# Changing a nanobody against a PIN-family toxin

This site asks a binder to cover nonpolar side chains on helices while also satisfying the polar backbone of a neighbouring strand and the charged residues around the rim. The target is a putative PIN-family toxin component of a toxin-antitoxin system from Candidatus Roizmanbacteria, possibly a single domain of it, and the binder is a nanobody (VHH).

Target sequence: MEQIPIFLDTDVIISALISSKGAAFTILNNQMLQKIVSKYIVEEVTEVCRRLKISKQKQSTLKNLTQISVQLKKEELMKTFAGYVLDQEDCHVVAGAVISGTKFLLTYNLKDYRTLKISNDLSVMVMSPGTFLQYLRSL

Starting nanobody: QVQLQESGGGLVQAGGSLRLSCAASGNIDDNFPVGWYRQAPGKEREFVAGIYRGVAAYADSVKGRFTISRDNAKNTVYLQMNSLKPEDTAVYYCAANFLVAGKSYWGQGTQVTVSS

Predicted starting complex, target first:
């Protein structure tokens, strides 16, 4: 049975590490989903984990993430992706999702993404974790 | 309609190189993400490399060894595979992600076998 590839923003991963009771935790532990992140996301998660003192035992669930590397520096991604985000620091998130061929980008910070433009131009659906679980149930 | 056909697979010794091609019969341009995926026996299909408007991304397992490129004049996407390892053995597929209707177009795959 083929897994459904999804791309995860930093806030989704952190939410899953902090609480076992939410949609993000359910998604990270769902074996039918291929959880994809870029090295930029991993760097952000690592820094947040260090700052919040999240244990290395909890961080062991991150080894189930599929990591990809986007070739350009974050600043250089703005030439291609700035039109899809309100905060240019988020260009790397859109880049990772589209280039890895994922159709779902999960984030809690939907207002920072131009979701209709991303869907129309790039065929990536930007959703909250909760909305994505509702989508899965409708399948 | 887009039809994709992979070629360039085969048997190669570890440390060797292969170049895969993905030829498209319909118009694909820089506005469509195109990628290479692979599936080994008994394993899930996994992302290998992708390209969109000149920006490439790679799975960590192949970064530094594989290079994706696109030739718009030939309507073809390439995967240059260097320093091949036995764990690279798989069927390799190319896919173009279509924006309208949410459809992805896949080739039939090409076998790559890396002997130790």
């Amino acid at each position: 049975m083929e897994q459904i590839p999804i791309f995860l923003d930093t806030d989704v991963i952190i939410s899953a590490l902090i609480s076992s009771k939410g949609a993000a935790f359910t998604i990270l532990n769902n074996q039918m989903l291929q959880k994809i992140v870029s090295k930029y996301i991993v760097e952000e998660v690592t820094e947040v984990c260090r700052r919040l003192k999240i244990s290395k035992q909890k961080q062991s669930t991150l080894k189930n993430l599929t990591q990809i590397s986007v070739q350009l520096k974050k600043e250089e991604l703005m030439k291609t992706f700035a039109g899809y985000v309100l905060d240019q620091e988020d260009c790397h998130v859109v880049a990772g999702a589209v280039i890895s061929g994922t159709k779902f980008l999960l984030t809690y910070n939907l207002k920072d993404y131009r979701t209709l433009k991303i869907s129309n131009d790039l065929s990536v659906m930007v959703m909250s974790p909760g909305t994505f679980l509702q989508y899965l149930r409708s399948l | 309609q887009v039809q994709l056909q992979e070629s360039g697979g085969g048997l190669v010794q570890a440390g060797g190189s292969l170049r895969l091609s993905c030829a498209a019969s319909g118009n694909i341009d820089d506005n469509f993400p195109v990628g290479w995926y692979r599936q080994a026996p008994g394993k899930e299909r996994e992302f290998v490399a992708g390209i969109y408007r000149g920006v490439a991304a790679y799975a960590d397992s192949v970064k530094g060894r594989f290079t994706i490129s696109r030739d718009n004049a030939k309507n073809t996407v390439y995967l240059q595979m260097n320093s091949l390892k036995p764990e690279d053995t798989a069927v390799y597929y190319c896919a173009a992600n279509f924006l309208v209707a949410g459809k992805s177009y896949w080739g039939q795959g090409t076998q790559v076998t890396v002997s130790s």

All structures and binding outcomes here are computed predictions, not experimental measurements. Numbering is sequential along each chain and follows no antibody scheme. Each step changes the running best, which at first is the starting design.

## Step 1: N97T and G102N

In the binder's CDR3, Asn97 grazes target Gly101, and the backbone of Gly102 hydrogen-bonds to target Lys103. Together, N97T and G102N seem to hurt predicted binding, and neither is kept.

Thr97 only brushes target Lys103, while Asn102 hydrogen-bonds to that lysine and rests against target Ser123. In CDR2, Val55 loses contact with target Leu72. That loss may contribute, but the cost cannot be assigned to either change.

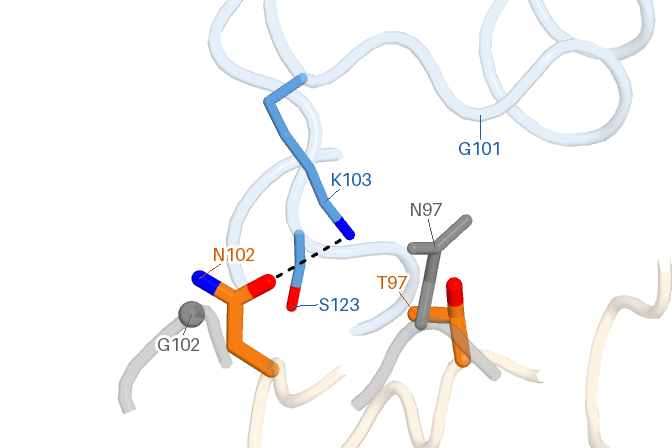
G102N and N97T beside target Gly101, Lys103 and Ser123, with old side chains in gray, new ones in orange and target residues in blue. Throughout, dashed lines are the polar contacts of just the one model drawn; a bond that most other predictions lack is treated as absent in the text.

## Step 2: G50M

Gly50, in CDR2, makes only faint contact with target Ile99. On this prediction, G50M would make binding much weaker, so the starting design stays.

The variant has no reliable bound arrangement. Glycine has no side chain, and the likely explanation is that the target comes too close here to admit a methionine.

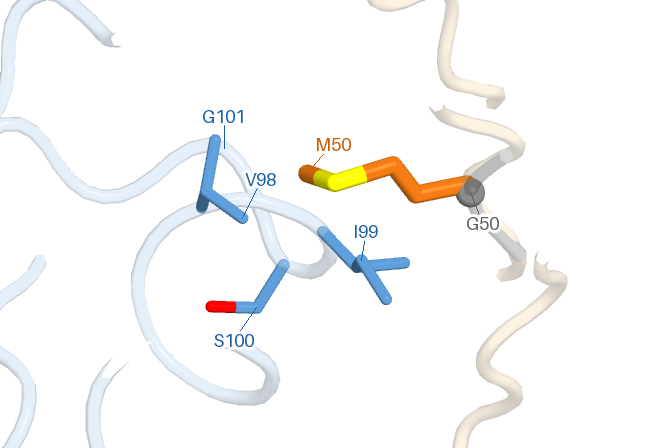
G50M laid onto the earlier design's pose, with target Val98, Ile99, Ser100 and Gly101.

## Step 3: F98D and G102R

In CDR3, Phe98 skims target Ser123, while Gly102 has its backbone bond to target Lys103. Predicted binding after F98D and G102R is better than that of the running best, and both changes are carried forward.

Asp98 makes no lasting target contact, and Arg102 hydrogen-bonds to the backbone of target Ser119. The gain comes despite lost hydrogen bonds from binder Asp60 to target Ser69 and from binder Ser104 to target Lys103. Arginine is a long donor suited to carbonyls exposed near a helix end, which may explain the result, though Asp98 could also contribute.

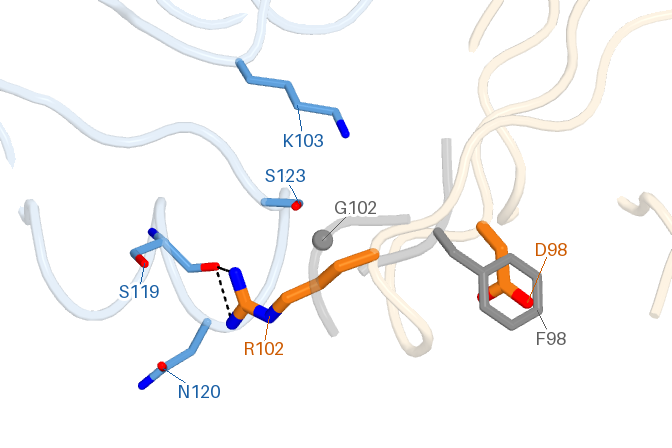
G102R and F98D with target Lys103, Ser119, Asn120 and Ser123.

## Step 4: G50K and Y58A

In CDR2, Gly50 lies just within reach of target Ile99. Binder Tyr58 pairs backbone to backbone with target Ser69 and leans on target Gln71. As far as modelled binding goes, G50K with Y58A is strongly detrimental, and the pair is dropped.

No dependable complex emerges. As with methionine, a long side chain at position 50 probably lacks room, and lysine adds a charge that is costly to bury. The share due to Y58A is unknown.

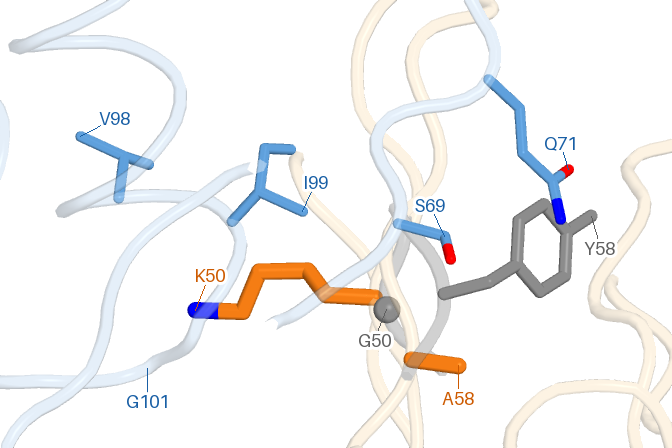
Y58A and G50K with target Ser69, Gln71, Val98, Ile99 and Gly101.

## Step 5: G50F and G54F

Aromatic rings replace two CDR2 glycines: Gly50, which brushes target Ile99, and Gly54, which brushes target Glu76. For G50F with G54F, predicted binding is far lower, and the running best stands.

The nanobody cannot be placed with confidence. Every larger residue tried at position 50 has come with this result, so crowding there is a sufficient explanation, and little can be concluded about Phe54.

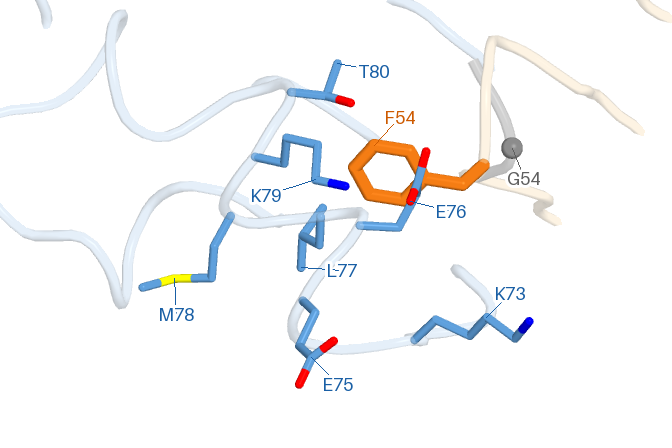
G54F laid onto the earlier design's pose, near target Lys73, Glu75, Glu76, Leu77 and Thr80.

## Step 6: A57M and R102K

Ala57, in CDR2, nestles against target Val70 and Ile99, and binder Arg102 bonds to the backbone of target Ser119. The A57M and R102K variant is predicted to perform far worse than the running best and is set aside.

Met57 touches target Ile68, Ser69, Val70, Ala95, Gly96 and Ile99. Lys102 keeps the Ser119 bond and adds one to target Ser123, and binder Asp60 regains its bond to Ser69. These added contacts do not explain the decline. Methionine may overfill the space between strand and helix, but its effect is not isolated.

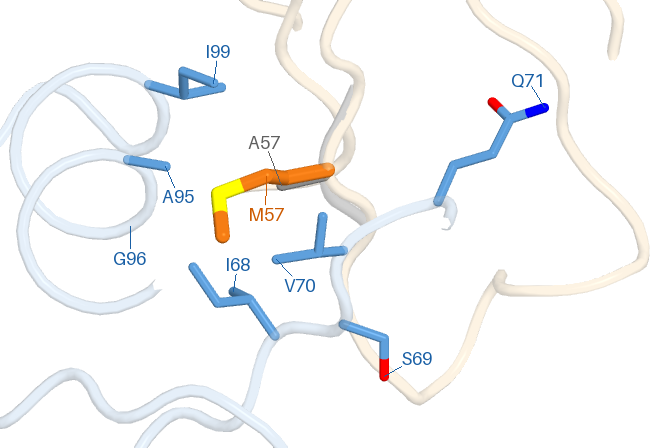
A57M among target Ile68, Ser69, Val70, Ala95, Gly96 and Ile99.

## Step 7: Y52E

Tyr52, in CDR2, lies on a patch formed by target Thr80, Phe81, Val98 and Leu122. In the prediction, Y52E seems to hurt binding severely, so tyrosine stays.

No convincing bound pose remains. Glutamate probably fails on two counts: it removes a broad ring from a mostly nonpolar surface, and it puts a charge where that patch offers no counter-charge.

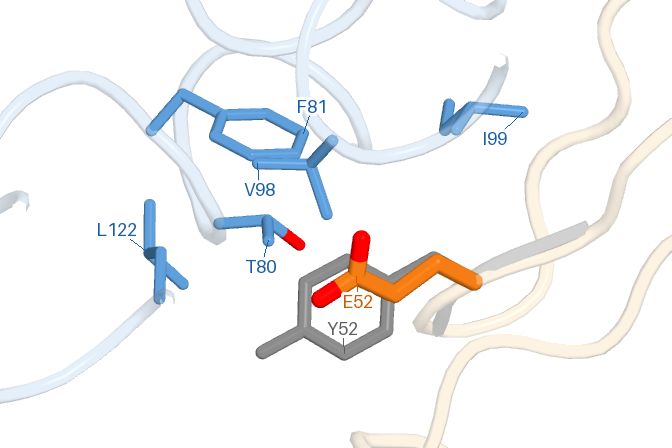
Y52E laid onto the earlier design's pose, with target Thr80, Phe81, Val98, Ile99 and Leu122.

## Step 8: Y58L and R102M

Binder Tyr58 contacts target Ser69 and Gln71, and binder Arg102 bonds to the backbone of target Ser119. On this prediction, Y58L with R102M would make binding weaker, and neither is adopted.

Leu58 preserves tyrosine's contacts, whereas Met102 merely grazes target Ser123. Binder Asn97 and Leu99 gain hydrogen bonds to target Lys103 and Ser123, respectively, but binder Pro33 and Phe47 lose their packing against target Val98 and Ile99. Methionine's side chain cannot replace arginine as a donor, which plausibly accounts for part of the cost.

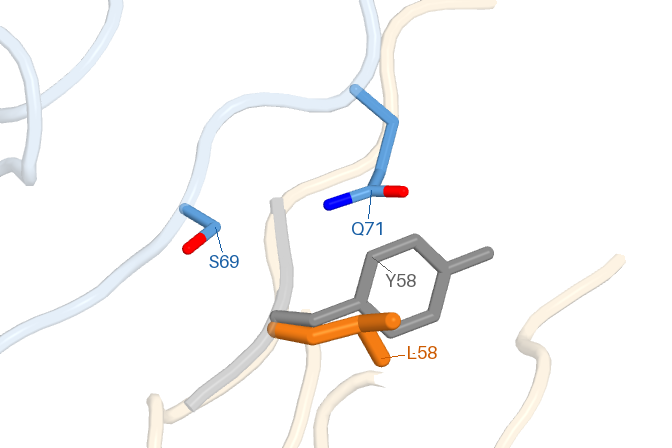
Y58L beside target Ser69 and Gln71.

## Step 9: Y52D and V55I

In CDR2, Tyr52 covers the patch around target Phe81, and Val55 sits against target Glu76, Leu77 and Ile99. Computed binding after Y52D and V55I is far worse than that of the running best, so both are discarded.

There is no trustworthy pose to inspect. The result echoes Y52E and suggests that trading the ring for an acid is the main problem, while the milder V55I cannot be judged separately.

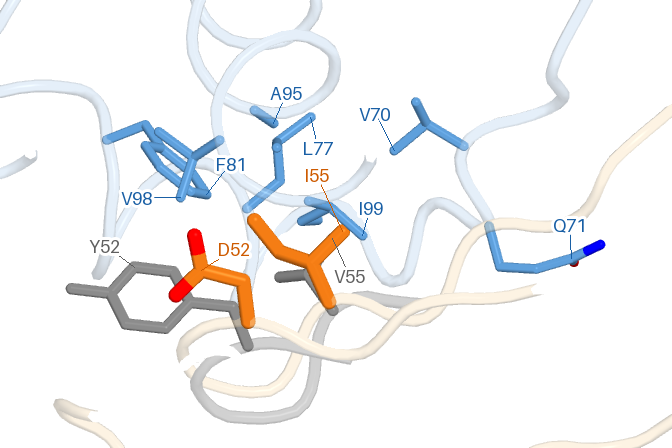
V55I and Y52D laid onto the earlier design's pose, near target Val70, Leu77, Phe81, Val98 and Ile99.

## Step 10: G54H and Y58S

In CDR2, Gly54 lightly touches target Glu76, while Tyr58 pairs with target Ser69 and rests on target Gln71. As far as predicted binding goes, G54H with Y58S is beneficial, and this variant becomes the running best.

His54 just reaches target Leu72. Ser58 gives up the Gln71 packing but keeps the backbone bond, which needs no ring. Binder Asp60 recovers its bond to target Ser69, and binder Arg102 gains one to the backbone of target Asn120. The benefit may come from a small reseating of the nanobody, due to either change or both.

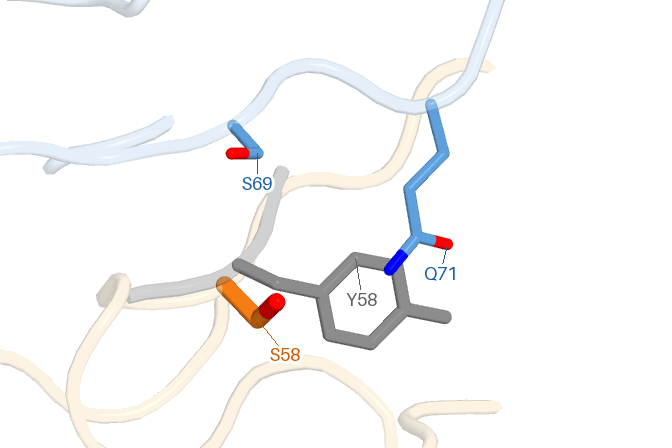
Y58S beside target Ser69 and Gln71.

## Step 11: S58Y and R102G

These changes restore starting residues. Binder Ser58 pairs with target Ser69, and binder Arg102 now hydrogen-bonds to target Ser119 and Asn120 and lies against the latter. For S58Y with R102G, expected binding is lower, so serine and arginine remain.

Tyr58 keeps the backbone bond and again meets target Gln71, but Gly102 only skims target Ser123. Losing arginine's hold on the helix end is a likely cause, although the returning tyrosine may share in it.

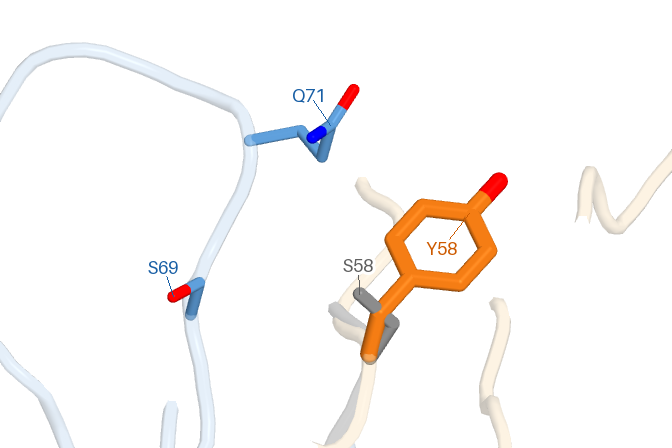
S58Y beside target Ser69 and Gln71.

## Step 12: V55F and S58A

In CDR2, Val55 now contacts target Leu72, Leu77 and Ile99, and Ser58 pairs with target Ser69. The V55F and S58A variant is predicted to perform about on par with the running best, which stays in place.

Phe55 keeps valine's partners and extends to target Thr80 and Phe81, while Ala58 retains the backbone bond. Binder Ala56 gains contact with target Gln71, and binder Phe47 loses target Ile99. Position 55 apparently has room for a larger nonpolar group, with no net gain in this pairing.

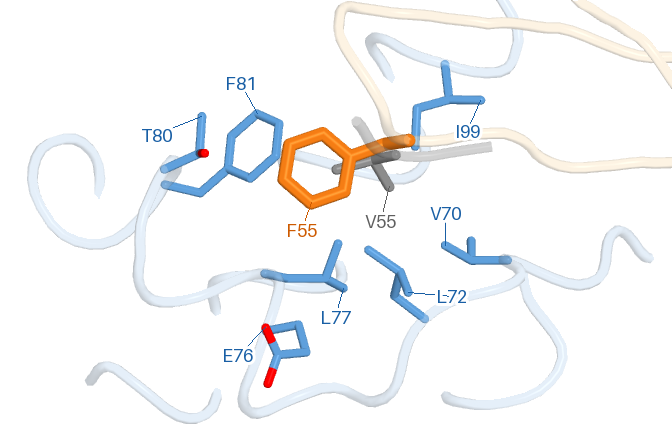
V55F among target Leu72, Leu77, Thr80, Phe81 and Ile99.

## Step 13: P33Q

Pro33, in CDR1, rests against target Val98. P33Q seems to help modelled binding and joins the running best.

Gln33 lies against target Ile99 and hydrogen-bonds to its backbone. Proline has no donor, so this bond is a plausible source of the gain. Other contacts shift too: binder Leu99 settles against target Ser123, binder Phe47 loses target Ile99, and binder Arg102 trades its backbone bond with target Asn120 for a further bond to target Ser119.

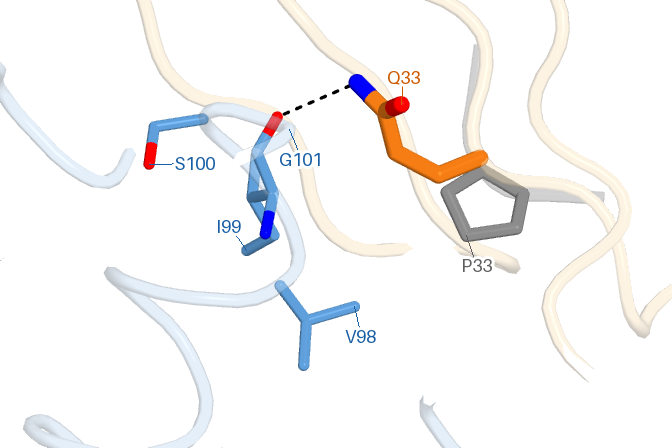
P33Q with target Val98, Ile99, Ser100 and Gly101.

## Step 14: A57S and S104G

Ala57, in CDR2, fits against target Val70 and Ile99, and Ser104, in CDR3, grazes target Lys103. On this prediction, A57S with S104G would make binding much weaker, and the pair is rejected.

Neither new residue holds a stable target contact. Salt bridges from binder Arg45 to target Glu2 and from binder Asp60 to target Lys39 disappear. A hydroxyl may be poorly tolerated in alanine's nonpolar niche, though glycine could also loosen CDR3.

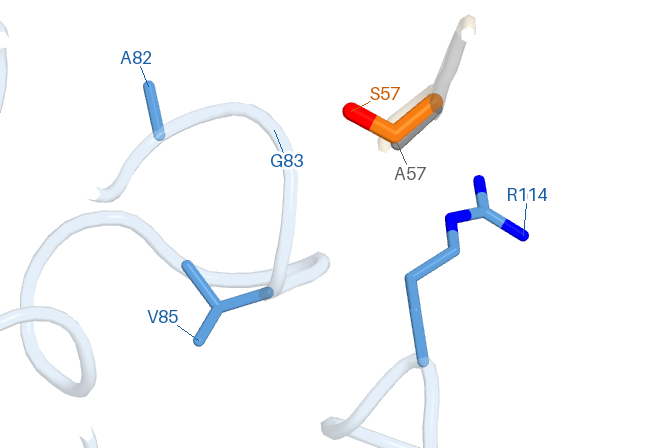
A57S, with the old binder laid onto the new pose, near target Ala82, Gly83, Val85 and Arg114.

## Step 15: A57V and S58Q

In CDR2, Ala57 touches target Val70 and Ile99, and its neighbour Ser58 pairs with target Ser69. Predicted binding after A57V and S58Q is far worse than that of the running best, so neither is kept.

Val57 adds contact with target Ile68, and Gln58 keeps the backbone pairing while bonding to and lying against target Gln71. Binder Tyr52 shifts from target Val98 to Ile99, and binder Asp60 loses its salt bridge to target Lys39. Branched valine may wedge the surfaces out of alignment, though Gln58 cannot be excluded.

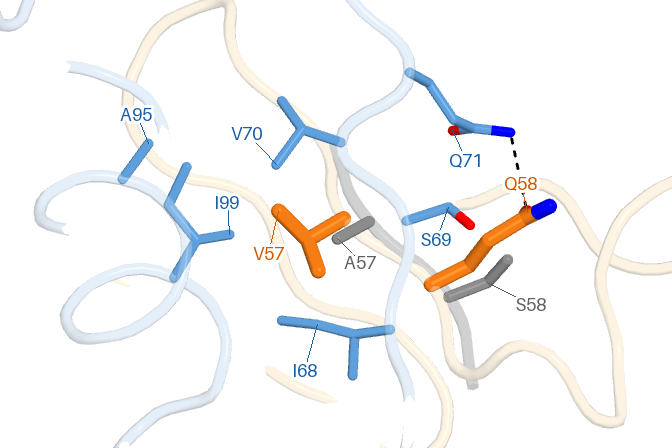
A57V and S58Q with target Ile68, Ser69, Val70, Gln71, Ala95 and Ile99.

## The resulting design: P33Q, G54H, Y58S, F98D and G102R

The best design overall comes from step 13. It is predicted to bind far better than the starting nanobody, with a confidently modelled interface.

Final sequence: QVQLQESGGGLVQAGGSLRLSCAASGNIDDNFQVGWYRQAPGKEREFVAGIYRHVAASADSVKGRFTISRDNAKNTVYLQMNSLKPEDTAVYYCAANDLVARKSYWGQGTQVTVSS

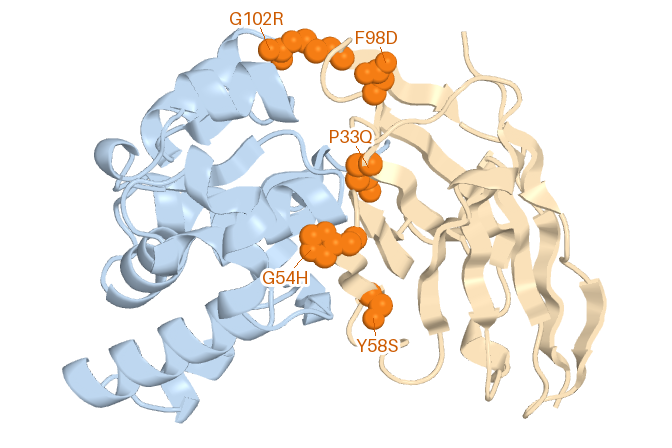
The whole final complex, with the target in pale blue, the binder in pale orange and side chains that differ from the start as orange spheres.

## What this target wants from a binder

The predictions favor a binder that lies along the target's strand, with binder Ala56, Ser58 and Asp60 pairing backbone to backbone with target Gln71, Ser69 and Gln67. A small side chain suffices at position 58. Nonpolar contact comes from binder Phe47, Tyr52, Val55, Ala57 and Leu99, with a ring favored over an acid at 52 and room for either valine or phenylalanine at 55.

Around this core, they favor donors that reach target backbone: glutamine at binder position 33 and probably arginine at 102, which is never changed alone. Framework Arg45 and Asp60 supply salt bridges to target Glu2 and Lys39.

The predictions argue against bulk at binder Gly50 and acids at Tyr52. They also caution against larger or polar replacements for Ala57, although that evidence comes from paired changes. At this site, extra contacts alone do not imply stronger predicted binding.